# Side-chain swaps in a minibinder against peptide deformylase

The site on peptide deformylase from *Carboxydothermus hydrogenoformans* posed a mixed chemical problem. Acidic side chains, nonpolar groups and glycine-rich loops lay close together, so a binder had to cover hydrophobic surface while compensating for the water it displaced from polar groups.

Target sequence: MAVYKVVEIGDPILKEIAKPIKEITPNIIKLLENMADTMYAYNGVGLAAPQIGVSKRAIVVDVGEGLIELINPEIIEVSGEEKDIEGCLSVPGVQGEVVRAKKVTVKGLNRYGEEIVIPAEGLLARAFQHEIDHLNGILFVEKADNIVRKGR

Starting minibinder, 63 residues: QLLPRPETPEERVAVLQRHGGPAARLAAARYLADPSERNRARLDHYANLVWALHNGRRDDITR

Modelled complex:
């Protein structure tokens, strides 16, 4: 079990544009495993590779329906809008309301290099959009309204 | 009807068996078969998520 310290707001890696993954090596498989272990240990429903210090385009998501791993994820379709509360492991103690697309279709590679296409709505759609924003150097607080600090 | 927050591993297994989908129930089964740190983290994740979603606690869900 390899649980990493989650990178927090202020670290410049979170503002980088993460690099595409050109080859699925054993190190990339290990990256995905470490990301999942870190996400579960921090009790998050998603994690992007920059949040553990790796500027590469990989995300993991589990909103209660099982682990989804995506390499080079891309949103290829969006529809609708929905406002909901968000928090982020990289912005501890902070919540805010963010408008996202209600439905998205995400395309990417699984760990076997196979293209998968996932239509998503609700919490899953929101998690995909949140994690893909991390790959583009975007934190949710840049999009949020009504930002509050818990414990203040 | 609100669920009480499950606090022990036994309570978390029970919540997943009663209210969880297939992935949550599998995580509970894996923990029962092997109570490792890795399987415990997944048990706790699903138990918190099932509890939060059942109770409408969207502010307890972190990305």
């Amino acid at each position: 079990m390899a649980v990493y310290k989650v990178v927090e707001i202020g670290d410049p890696i979170l503002k980088e544009i993460a690099k595409p993954i050109k080859e699925i090596t054993p190190n990339i498989i290990k990256l995905l495993e470490n990301m999942a272990d870190t996400m579960y240990a921090y009790n998050g429903v998603g994690l992007a590779a920059p949040q553990i210090g790796v500027s590469k385009r990989a995300i993991v998501v589990d909103v209660g329906e099982g682990l989804i791993e995506l390499i080079n994820p891309e949103i290829i379709e969006v529809s609708g809008e929905e406002k909901d509360i968000e928090g982020c492991l990289s912005v501890p103690g902070v919540q805010g309301e963010v408008v996202r697309a209600k439905k998205v279709t995400v395309k990417g590679l699984n760990r076997y290099g196979e293209e998968i296409v996932i239509p998503a709505e609700g919490l899953l759609a929101r998690a995909f959009q949140h994690e893909i924003d991390h790959l583009n150097g975007i934190l949710f607080v840049e999009k949020a309204d009504n930002i509050v600090r818990k414990g203040r | 009807q609100l669920l009480p927050r499950p606090e022990t591993p036994e309570e978390r297994v029970a919540v997943l068996q009663r209210h969880g989908g297939p992935a949550a129930r599998l995580a509970a089964a894996r923990y029962l078969a092997d109570p490792s740190e890795r399987n415990r983290a997944r048990l706790d994740h699903y138990a918190n998520l099932v509890w939060a979603l059942h109770n409408g606690r969207r502010d307890d869900i972190t990305r």

All structures and binding effects described here were computed, and none was measured. At each step, a script made one swap in the running best.

## 1. Y46R

The predicted affinity of Y46R was greatly diminished versus the running best, so the swap was dropped. In binder helix 3, Y46 had hydrogen-bonded to target D62 and rested against D62 and G64. Arginine formed a salt bridge with target D62 and a hydrogen bond to the G64 backbone, but these apparently could not replace the ring's packing.

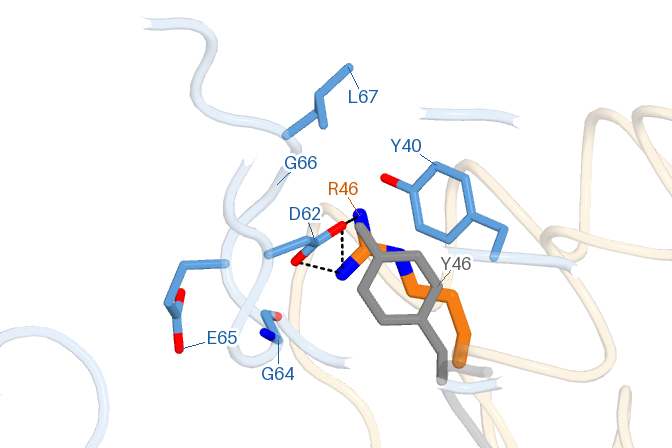
Y46R near target D62, G64 and E65, with the old side chain gray, the new one orange and target residues blue. Only one of the repeated predictions is pictured each time, with dashes for its possible hydrogen bonds; the text counts only contacts that most of the models share.

## 2. R42N

There was reason to expect that R42N made binding much weaker, and it was discarded. R42, in binder helix 3, had paired with target D37 and lain against target Y40. Asparagine only grazed Y40, probably lacking both the reach and the charge to engage D37.

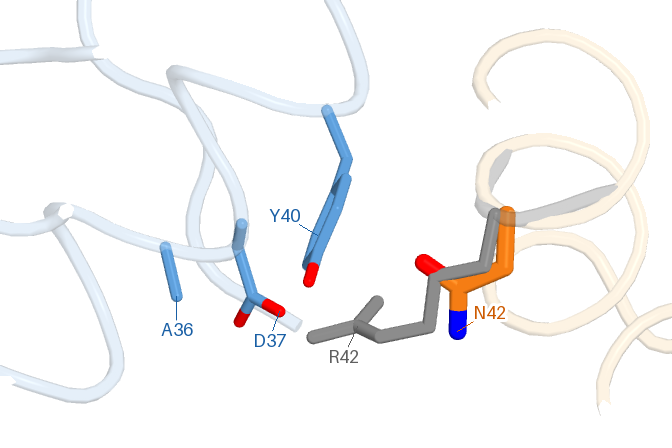
R42N beside target A36, D37 and Y40.

## 3. Y46T

Our calculations indicated that Y46T strongly disfavored complex formation, and it was rejected. Threonine made no lasting target contact, and the salt bridge between binder R42 and target D37 also disappeared. Together with step 1, this suggested that tyrosine's combination of a flat ring and a hydroxyl suited target D62 and G64.

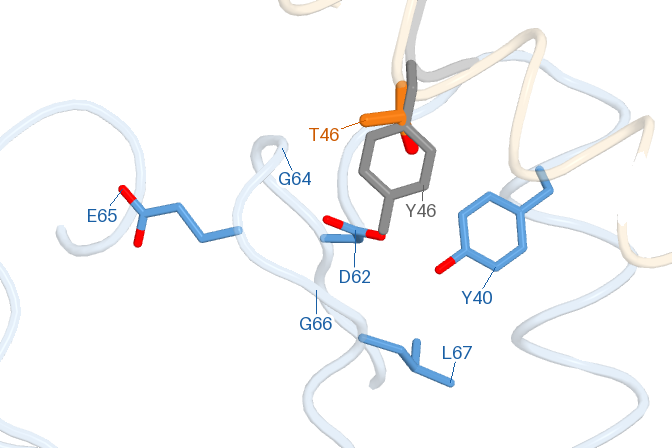
Y46T near target Y40, D62 and G64.

## 4. V15L

The binder bearing V15L was predicted to outperform the running best and replaced it. Neither side chain at this helix 1 position steadily touched the target. Binder N48 gained a hydrogen bond to target N43, perhaps through altered packing within the binder, but the contacts gave no direct explanation.

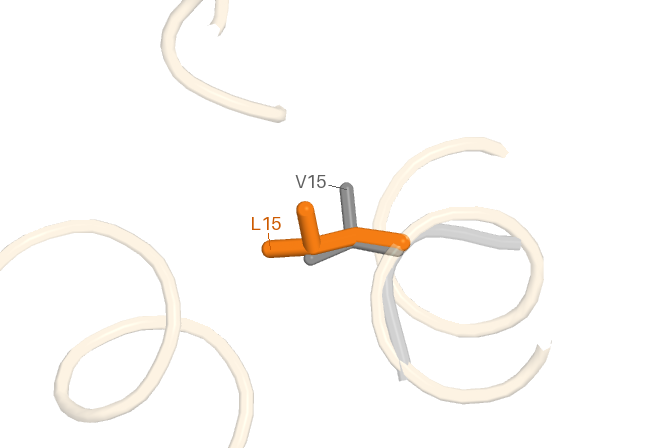
V15L, with no target residue near enough to be drawn.

## 5. H45F

For the H45F variant, the computed affinity improved, and the swap was carried forward. In binder helix 3, histidine had contacted target Y40, V45 and D62 and hydrogen-bonded to the backbone of G44 and D62. Phenylalanine gave up those bonds, kept the packing and added target N43. A nonpolar ring may have filled this space at a lower cost of shedding water.

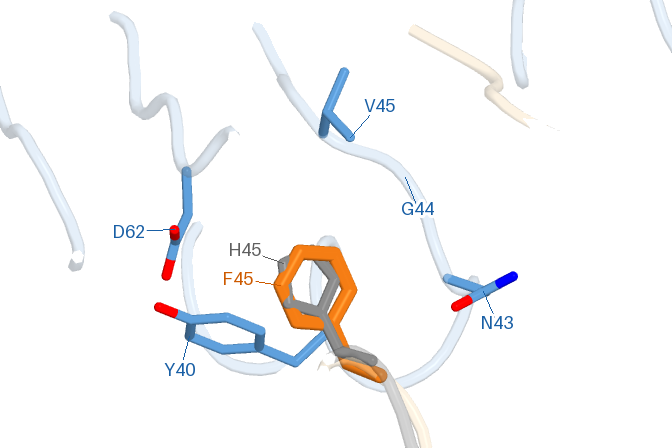
H45F among target Y40, N43, G44, V45 and D62.

## 6. T62V

With T62V, predicted affinity was retained from the running best, which stayed in place. In the binder's terminal loop, both residues made a backbone hydrogen bond with target V45 and sat against target C88 and L89. Valine resembles threonine in shape, so the hydroxyl appeared dispensable.

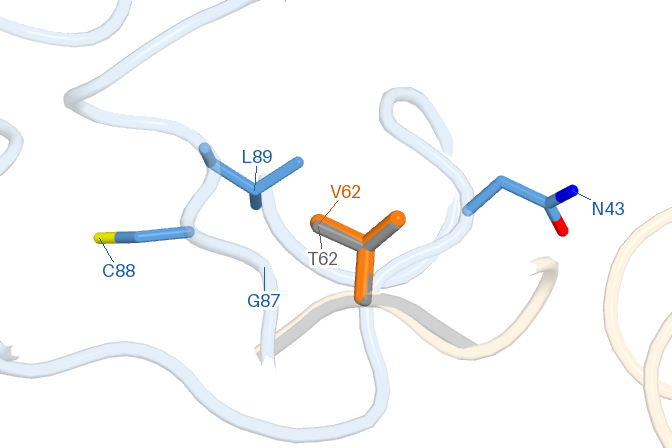
T62V near target G87, C88 and L89.

## 7. N48S

N48S was expected to make binding neither stronger nor weaker and was not adopted. Serine in binder helix 3 preserved asparagine's hydrogen bond to target N43 but lost its packing there, suggesting that this packing contributed little.

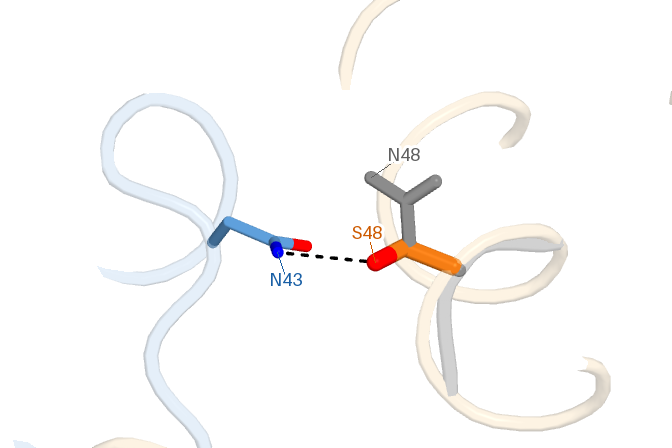
N48S beside target N43.

## 8. R42M

Our calculations indicated that R42M strongly disfavored the complex, and it was set aside. Methionine lost arginine's contacts with target D37 and Y40, and the binder shifted on the target. As with asparagine, the positive charge was gone, which suggested that a long side chain alone could not anchor this part of helix 3.

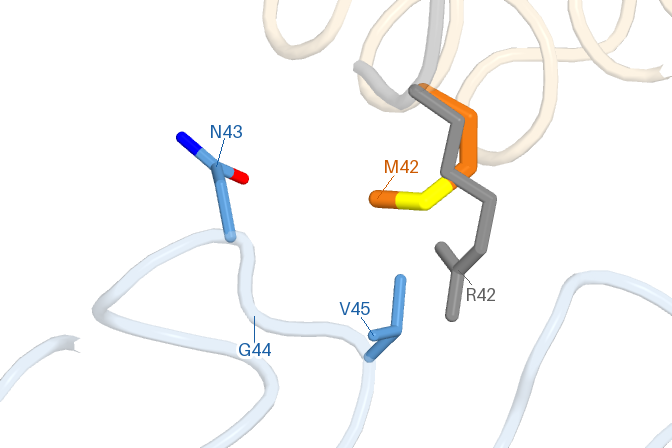
R42M with target N43, G44 and V45, the old binder superimposed on the new pose.

## 9. D59P

The binder bearing D59P fell far below the running best in the predictions and was dropped. In the binder's terminal loop, D59 had made a backbone hydrogen bond to target Q95, whereas proline found no stable partner. Binder N48 also lost its hold on target N43. Proline restricts the backbone and lacks an amide hydrogen, so it may have rearranged the loop.

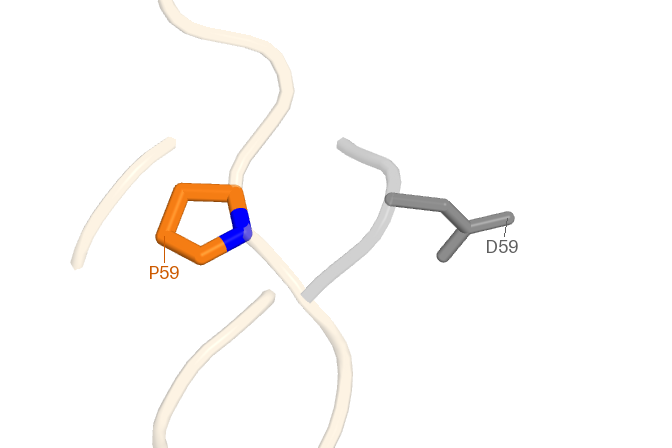
D59P, with the old binder superimposed on the new pose and no target residue near enough to be drawn.

## 10. D44Y

For the D44Y variant, modelled affinity held steady, and the running best was unchanged. Both residues at this position in binder helix 3 merely brushed target N43, which probably explained the indifference to size and charge.

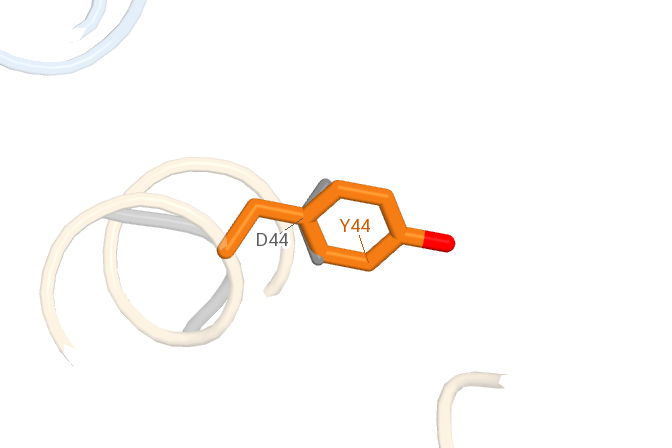
D44Y, with no target residue within drawing distance.

## 11. A41V

The predicted affinity of A41V matched that of the running best, and the swap was not kept. Alanine in binder helix 3 had only skimmed target M1, Y40 and A41. Valine made firmer contact with them, but burying this extra surface apparently gained little.

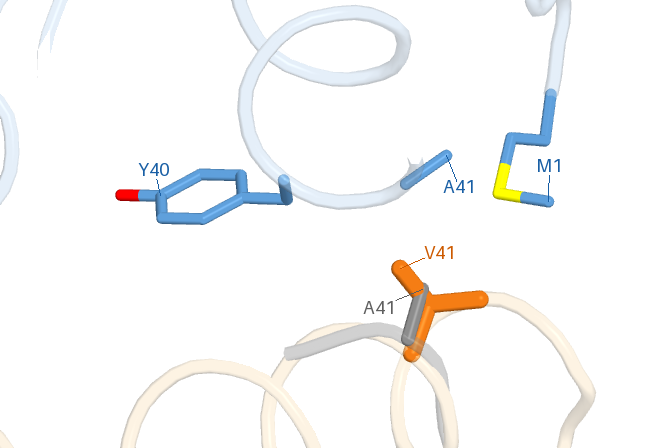
Binder A41V beside target M1, Y40 and A41.

## 12. R58Y

There was reason to expect much weaker binding from R58Y, and it was rejected. R58, in the binder's terminal loop, had formed a salt bridge with target D84. Tyrosine lost that pairing and scarcely reached target I85, consistent with a need for positive charge here.

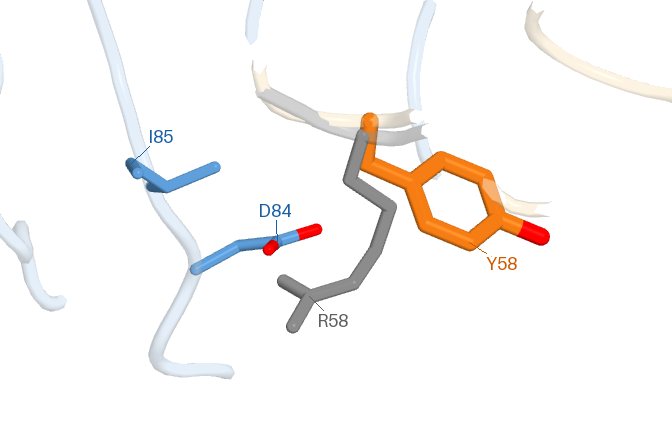
R58Y near target D84 and I85.

## 13. D59W

Our calculations indicated that D59W disfavored complex formation, so aspartate stayed. Tryptophan leaned on target I85 but lost the backbone hydrogen bond to target Q95. Binder I61 and T62 also lost packing against target V45 and C88, respectively. Like proline, the bulky ring may have disturbed how the loop was seated.

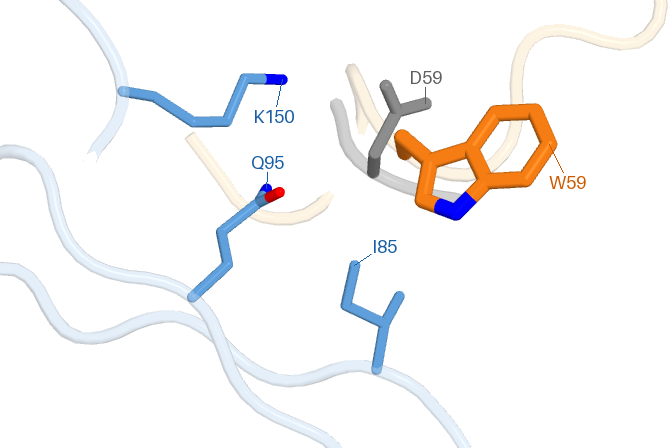
D59W near target I85, Q95 and K150.

## 14. L49S

The binder bearing L49S was predicted to underperform the running best by a wide margin and was discarded. Leucine in binder helix 3 had covered target V45 and V63, whereas serine hardly reached V63 and G64. Loss of hydrophobic burial was the likely cause, although hydrogen bonds to target N43 and Q95 also vanished elsewhere.

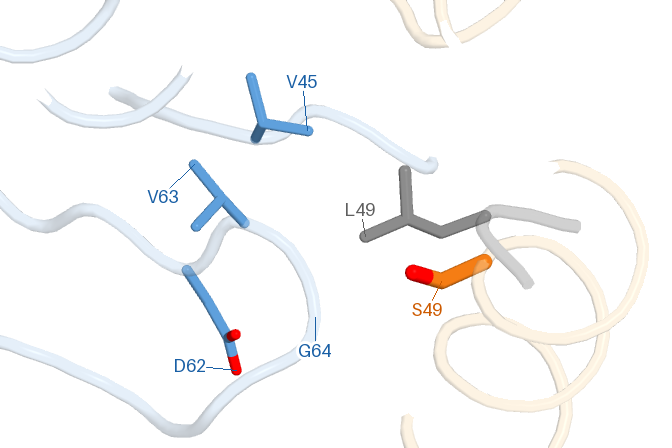
L49S near target V45, D62, V63 and G64.

## 15. A41D

For the A41D variant, computed affinity held steady, and alanine was retained. Aspartate settled against target A41, which the binder's alanine had touched only lightly. Together with step 11, this marked the position as apparently tolerant of both nonpolar and charged groups.

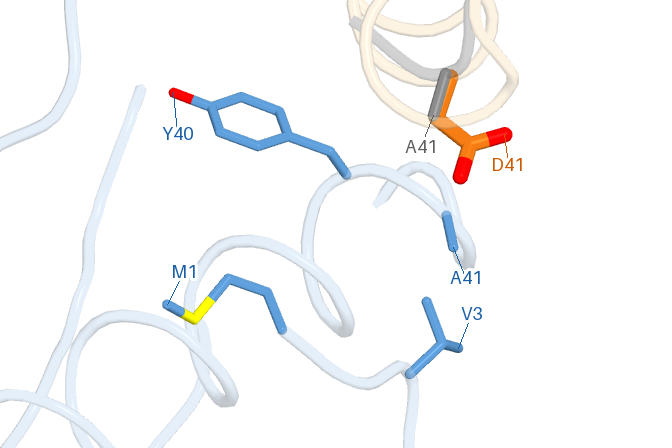
Binder A41D near target M1, V3, Y40 and A41.

## 16. D59E

With D59E, predicted affinity remained at the level of the running best, which was not replaced. Glutamate preserved both the negative charge and the backbone hydrogen bond to target Q95. Proline and tryptophan had lost both, so either feature could have mattered.

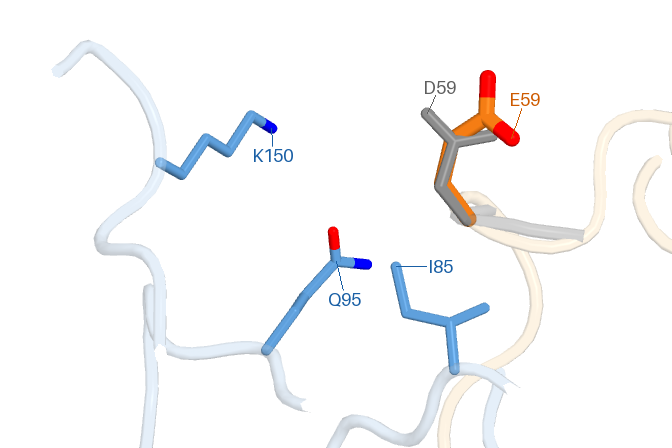
D59E near target I85, Q95 and K150.

## 17. R63Y

There was reason to expect that R63Y made binding stronger, and this variant became the running best. The binder's terminal arginine had lain against target V45, E86, R126 and H130, with its charge close to that of R126. Tyrosine kept this packing and the backbone hydrogen bond with target G87, lost a backbone hydrogen bond to H130, and added L123 and A127. Binder L53 also reached target L123. Relief of charge repulsion and broader nonpolar contact probably both contributed.

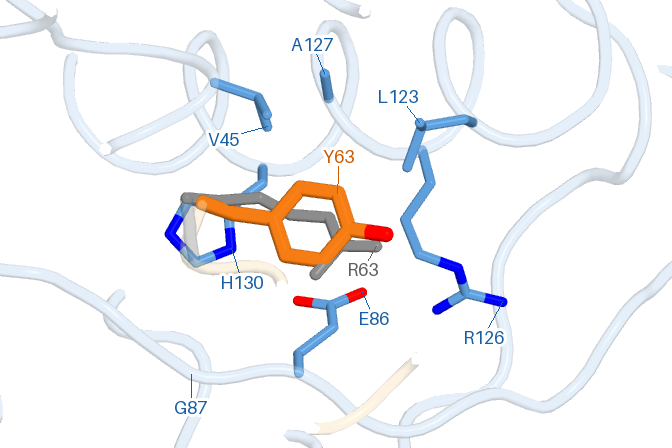
R63Y among target V45, E86, G87, L123, R126, A127 and H130.

## The resulting design

The overall best carried V15L + H45F + R63Y. It was predicted to bind far better than the starting design, and its interface was modelled with confidence.

Final sequence: QLLPRPETPEERVALLQRHGGPAARLAAARYLADPSERNRARLDFYANLVWALHNGRRDDITY

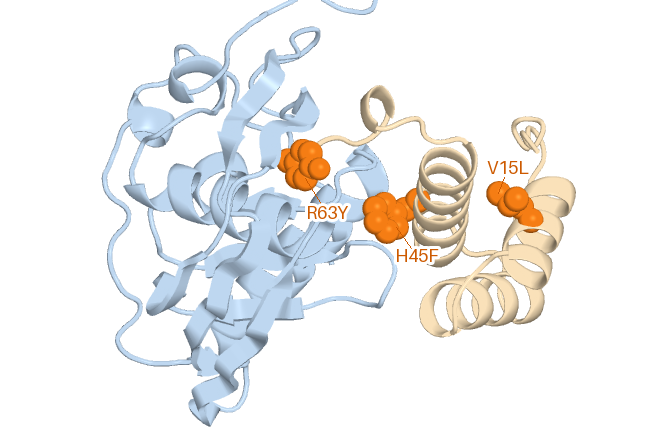
The final complex, with the target pale blue, the binder pale orange and the side chains changed by V15L + H45F + R63Y as orange spheres.

## What the predictions favored

Binder helix 3 and the terminal loop carried the interface. Along the helix, the predictions favored arginine at 42 opposite target D37, phenylalanine at 45 against target Y40 and V45, tyrosine at 46 over target D62 and G64, and leucine at 49 on target V45 and V63.

In the loop, they favored arginine at 58 for target D84, an acidic residue at 59 with its backbone bonded to target Q95, and tyrosine over arginine at 63 beside target L123 and R126. Binder I61, which was never varied, supplied nonpolar contact, while position 62 accepted threonine or valine. Binder positions 41, 44 and 48 tolerated the swaps tried, and leucine was preferred to valine at 15, away from the interface.

The changes to avoid, by these predictions, were neutralizing binder R42 or R58, removing the ring at 46, making 49 small and polar, and placing proline or tryptophan at 59.